Client: How does a binder grip a site where exposed aromatic rings and small alanines lie beside charged loops? The target is a head-tail connector protein from Selenomonas, and the binder is a 75-residue minibinder.

Target sequence: MAVTLAQVKDYLRIDADHENALLGTFMAAADSYLVAAVDGFTDKLSDTDFASKADMVKLALVSEMYRNRDPSNDQRTSFPYYIQSMIAQLQYWGDVVTEENSS

Starting binder: SDDVLTDAELRALANRIDHAMRHGGDPPEILPEGARLLRALARRPRLTRRQERLARYVRNLARPWAIYQAAVSGR

Here is the predicted structure of the unmutated complex.
């Protein structure tokens, strides 16, 4: 399911409307980011659990873009390892789980 | 050219990128080294499976990072 602007604004606790176009830009960039970072991303979206995880990652990406848009922000902040870990989970979705360690 | 690497230098560079692939790291720190790796590998007639994985990692890090930077810079 696609993440909506309203959901993004709720997640970021944004009440004002003057940044809606900016947030839309970040949402589109986050979609493009995931397509570029995860092999077969679009094909994997048919799995609803994958899609739910991808939505969580999209919210995290938009949050990071929003936090780092302010020129007064500390530019030394590393790209969050948490996001890198979640993208790896999307990239390798199903690989380890399909082996099942019950034998 | 300036990016011709000895086998030992290529191995050391590949090891640093492999470490980033396995443990994570900051794209602005990884990508200059990653670009150097890609240029060095482009000169090879064949790549090992490890080298192919590392090249894929670098490409799948580089394009999304460029998208991220464009978005936060307002371009």
């Amino acid at each position: 399911m696609a993440v909506t602007l309203a959901q993004v604004k709720d997640y970021l606790r944004i009440d004002a409307d003057h940044e809606n176009a900016l947030l839309g830009t970040f949402m589109a960039a986050a979609d493009s980011y995931l397509v570029a970072a995860v092999d077969g991303f679009t094909d994997k979206l048919s799995d609803t659990d994958f899609a739910s995880k991808a939505d969580m990652v999209k919210l995290a990406l938009v949050s990071e873009m929003y936090r780092n848009r302010d020129p007064s922000n500390d530019q030394r902040t590393s790209f969050p390892y948490y996001i890198q870990s979640m993208i790896a989970q999307l990239q390798y979705w199903g690989d380890v789980v399909t082996e099942e360690n019950s034998s | 050219s300036d990016d011709v690497l000895t086998d030992a230098e290529l191995r050391a560079l590949a090891n640093r990128i492999d470490h980033a692939m396995r443990h994570g790291g900051d794209p602005p720190e990884i990508l200059p080294e990653g670009a150097r790796l890609l240029r060095a590998l482009a000169r090879r007639p064949r790549l090992t499976r490890r080298q192919e994985r590392l090249a894929r990692y670098v490409r799948n890090l580089a394009r999304p990072w460029a998208i991220y930077q464009a978005a936060v810079s307002g371009r």

Consultant: It has to cover nonpolar surface while giving any polar group it buries a partner. Here the binder's third helix lies across target Y33, A36, A37, M65 and F79, and reaches the acidic loop residue D39. All structures and outcomes we discuss are computed predictions, not assay measurements.

Client: Is complex formation favoured or disfavoured by Y57H/P64A in the binder's third helix?

Consultant: Strongly favoured, in the prediction. Y57 has no steady contact, whereas H57 hydrogen-bonds to target D39, Q91 and Y92 and packs against the last two. A64 keeps proline's contacts with target Y33 and A37, loses A36, and may suit a helix better. Binder R53 also gains a salt bridge to target D95. The credit can't be divided, and both substitutions enter the working design.

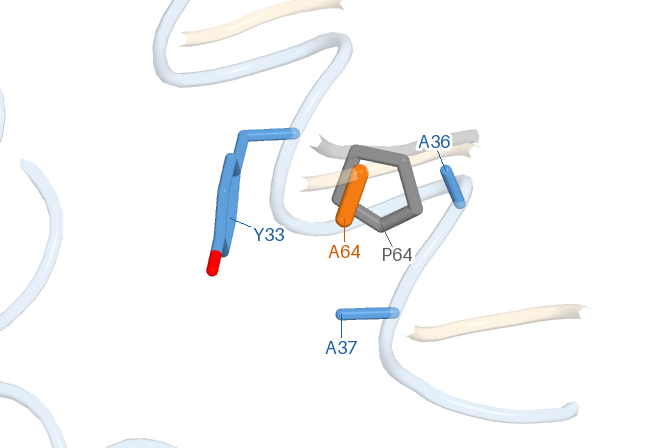
P64A beside target Y33, A36 and A37, with the old side chain gray, the new one orange and target residues blue. Only one of the repeated predictions is pictured each time, with dashes for its possible hydrogen bonds; some don't hold up in repeat predictions, and the text doesn't count them.

Client: Is binding preserved, improved or reduced by R53H, in the same helix?

Consultant: Predicted binding is greatly reduced. Histidine, shorter and mostly neutral, loses the salt bridge to target D95. The pose shifts, and binder H57 loses part of its hold on target Q91 and Y92, so R53 probably anchors this end. It stays.

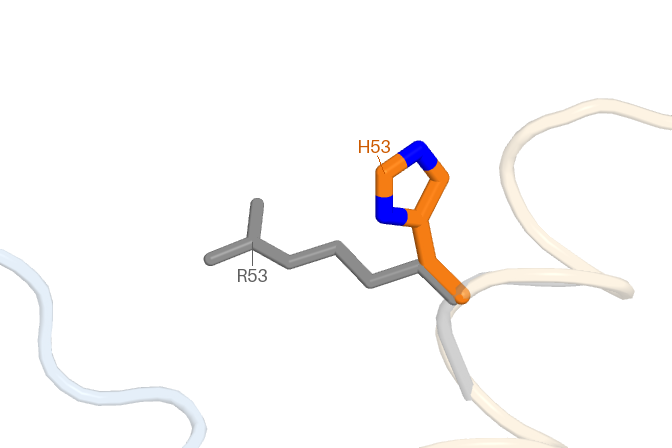
R53H, with the old binder laid onto the new pose and no target residue close enough to draw.

Client: How does N60R, further along that helix, affect the favourability of binding?

Consultant: It goes up in the model. Asparagine touches target A37 and hydrogen-bonds to D39. Arginine forms a salt bridge with D39, lies against A36 and A37, and hydrogen-bonds to the backbone of V35 and A36. Its reach and multiple donors seem to suit the carbonyls where that target helix ends. N60R joins the working design.

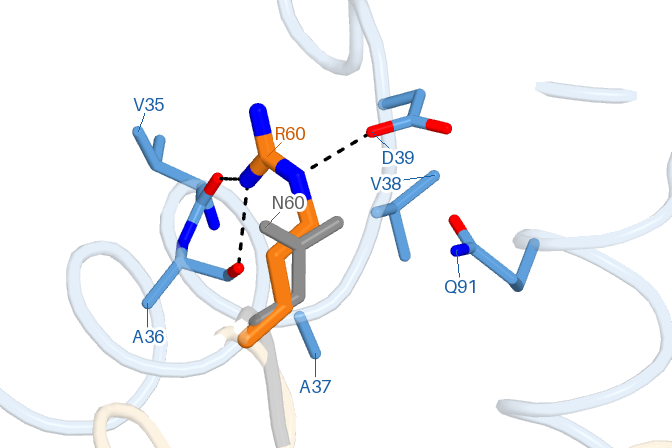
N60R with target V35 through D39 and Q91.

Client: Suppose L61I goes in next door. What happens to binding?

Consultant: Predicted binding decreases. Leucine only grazes target Y33 and Q84, and isoleucine makes no steady contact. Such marginal contacts explain little, though isoleucine's early branch may fit the helix less well. We keep L61.

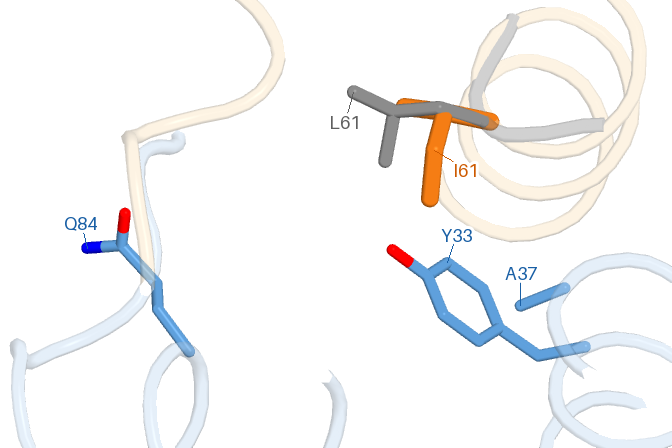
L61I near target Y33, A37 and Q84.

Client: Does G25D/P27W, in the binder's loop and second helix, improve or worsen binding?

Consultant: It is predicted to worsen it greatly. Position 25 trades a faint contact with target Q84 for one with Y81. Tryptophan keeps proline's contact with target Q84 but swaps F79 for I87, and binder D26 loses its hydrogen bond to the F79 backbone. Either substitution could distort the loop, and neither is kept.

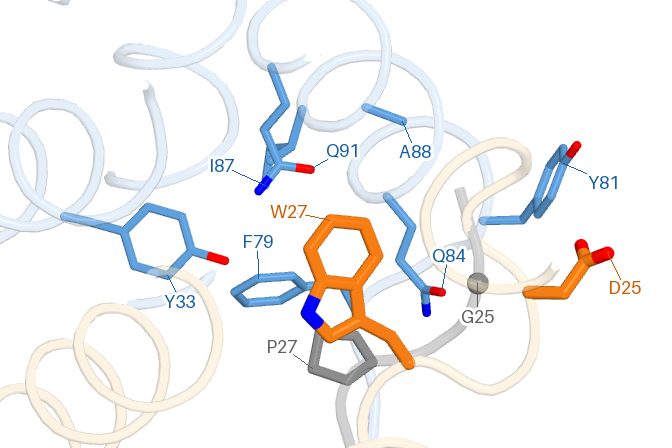
G25D/P27W with target residues including F79, Y81, Q84 and I87.

Client: Is M21V/R56E, in the first and third helices, an upgrade?

Consultant: No, a large predicted downgrade. Valine, like methionine, just brushes target A88 and Y92. Glutamate loses R56's salt bridge to target D39, and binder H57's hydrogen bond to D39 goes too. Charge repulsion is the likelier cause, though M21V may contribute. We drop both.

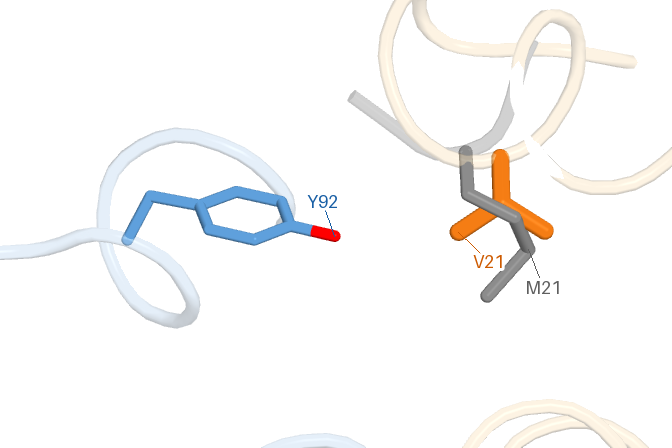
M21V near target Y92.

Client: Would Y68R, late in the third helix, favour complex formation?

Consultant: The model strongly disfavours it. Tyrosine packs against target Y33, M65 and F79 and hydrogen-bonds to target N68. Arginine keeps only Y33 and adds a salt bridge to E64, which apparently cannot repay the lost packing. Binder Y68 stays.

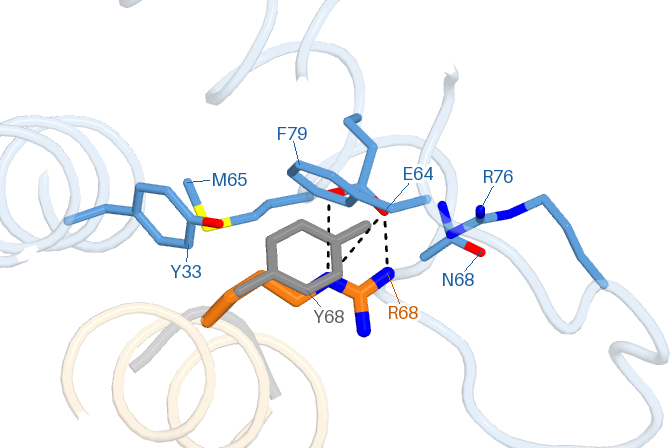
Y68R among target Y33, E64, M65, N68, R76 and F79.

Client: Does binding hold up after R60K/A64G?

Consultant: It is sharply reduced in the prediction. Lysine keeps the salt bridge to target D39 and adds contact with V38, but loses the V35 backbone hydrogen bond. Glycine gives up alanine's packing on target Y33 and A37, merely skimming the surface, and may loosen the helix. Either could be responsible, and both are set aside.

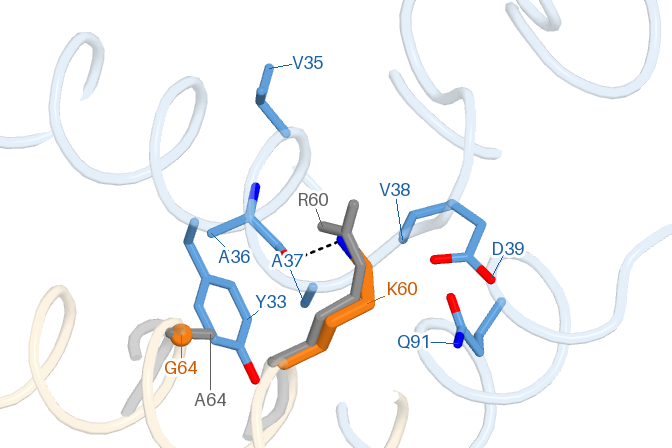
R60K/A64G with target Y33, V35 through D39, and Q91.

Client: What does R63E/A71Q, also in the third helix, do to the favourability of binding?

Consultant: It goes down steeply, as computed. Position 63 still touches target A36, and glutamine adds target F26 and A29 to alanine's contact with M65. However, binder I67 loses target Y33, and binder D26 and P27 lose their links to F79. A larger polar group may unseat the helix, or the charge reversal may hurt. Neither carries forward.

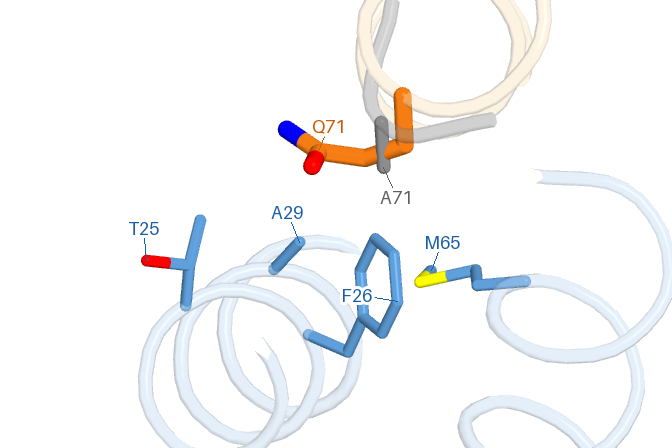
A71Q beside target T25, F26, A29 and M65.

Client: If Q69E goes into that helix, what happens?

Consultant: Predicted binding stays about level. Neither side chain contacts the target steadily, which probably explains the tolerance, although binder D26 and R63 lose contacts elsewhere. The working design keeps Q69.

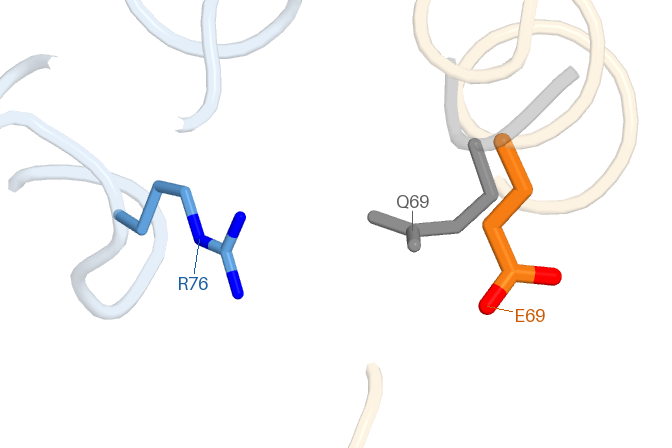
Q69E near target R76.

Client: Can you tell me whether G24H, in the loop, helps or hurts?

Consultant: It hurts, according to the model. Glycine sits lightly against target Y81, Q84, S85 and A88, while histidine packs on S85 alone. The loop may need glycine's small size or backbone freedom, so G24 remains.

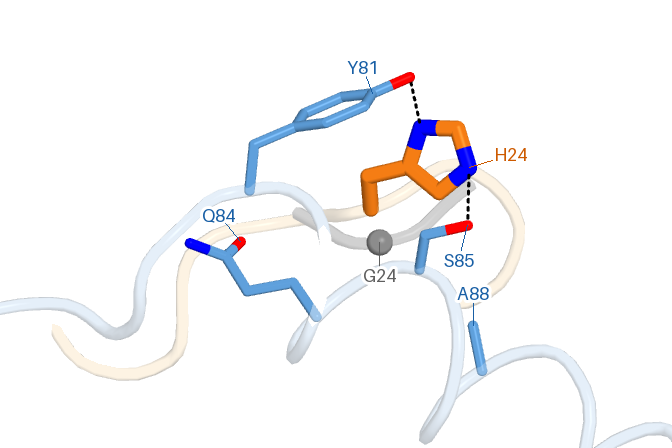
G24H with target Y81, Q84, S85 and A88.

Client: Is I67L, back in the third helix, an upgrade?

Consultant: No, a predicted downgrade. Isoleucine rests on target A29, S32 and Y33, but leucine retains only S32. The two are equally large, so branching shape probably decides the fit. I67 stays.

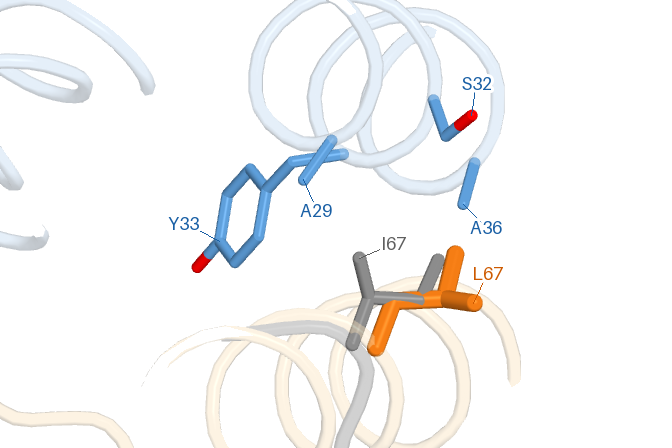
I67L against target A29, S32, Y33 and A36.

Client: Is complex formation favoured or disfavoured by Y68F?

Consultant: Neither; the prediction hardly moves. Phenylalanine loses the hydrogen bond to target N68 but still packs against Y33, M65 and F79, and now E64. Alongside the arginine round, this suggests that the ring matters more than the hydroxyl. The working design retains tyrosine.

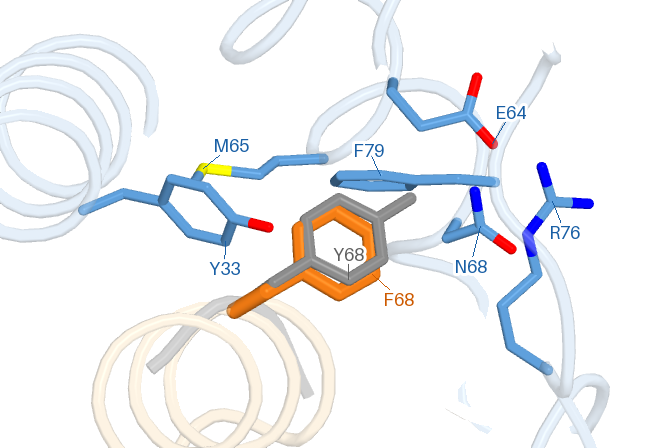
Y68F among target Y33, E64, M65, N68, R76 and F79.

Client: Is binding preserved, improved or reduced with R56I/A64S?

Consultant: Reduced, by prediction. Serine keeps alanine's contacts with target Y33 and A37, though it brings a hydroxyl to a largely nonpolar spot. Isoleucine makes no steady contact, and target D39 loses both the salt bridge from position 56 and the hydrogen bond from binder H57. That echoes the R56E round without isolating the cause. We keep neither.

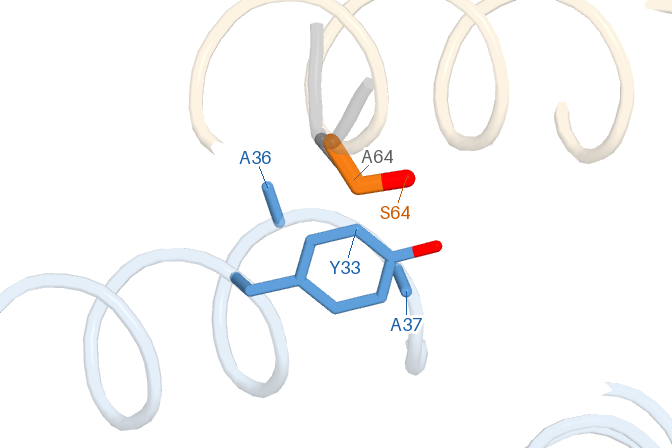
A64S beside target Y33, A36 and A37.

Client: How does G25R/R60K affect the favourability of binding?

Consultant: The computed favourability goes down. Arginine at 25 only brushes target Q84, as glycine does. Lysine again pairs with target D39 but misses the V35 backbone. Positive charge alone may be insufficient at 60, although losing the loop glycine could also account for the result. Both are left out.

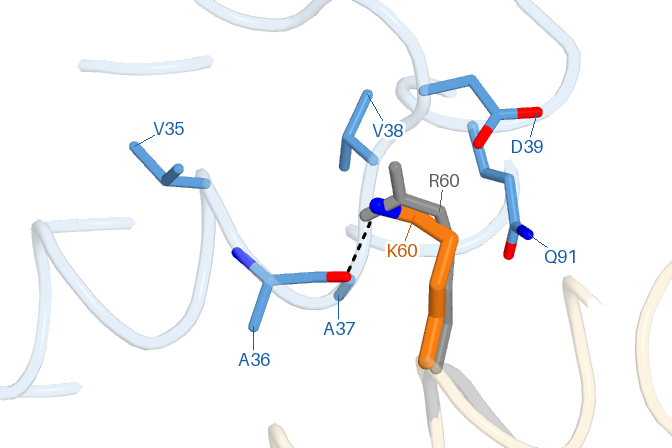
R60K with target V35 through D39 and Q91.

Client: And with R60L/Q69D, what happens to binding?

Consultant: Predicted binding falls greatly. The model finds no reliable placement for the binder, so there are no new contacts to read. Leucine cannot supply arginine's hydrogen bonds or its salt bridge to target D39, making it the likelier cause. Position 69 has no contact to lose, but aspartate could weaken the helix. Neither is adopted.

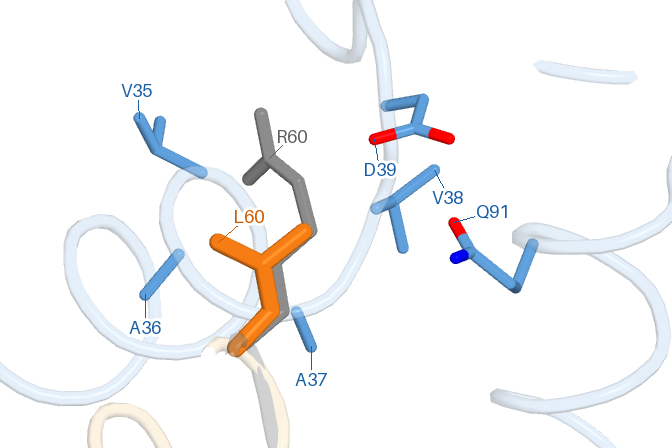
R60L, with the variant laid onto the earlier design's pose, beside target V35 through D39 and Q91.

Client: Which design comes out best overall?

Consultant: The one carrying Y57H/N60R/P64A. It is predicted to bind far better than the start, with a confidently modelled interface.

Final binder: SDDVLTDAELRALANRIDHAMRHGGDPPEILPEGARLLRALARRPRLTRRQERLARHVRRLARAWAIYQAAVSGR

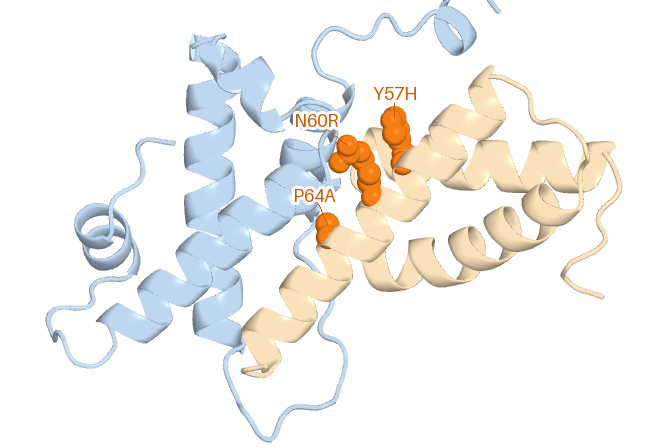
The whole final complex, with the target pale blue, the binder pale orange and side chains that differ from the start as orange spheres.

Client: So what does this target want from a binder?

Consultant: The predictions favour a helix with a polar end and a nonpolar end. At the polar end, they favour binder R53 for target D95, and R60 for target D39 and the nearby backbone carbonyls. Binder R56 and H57 also engage D39, with H57 reaching target Q91 and Y92, though neither changes alone in any round.

At the nonpolar end, they favour isoleucine at binder 67 against target A29, S32 and Y33, and tyrosine or phenylalanine at 68 against target Y33, M65 and F79. Alanine at binder 64 and 71 appears suitable, on evidence from paired substitutions only.

The models argue against removing the arginines that face target aspartates, replacing the ring at binder 68 with a charge, swapping leucine and isoleucine at 61 or 67, or adding bulk around the loop from G24 to P27.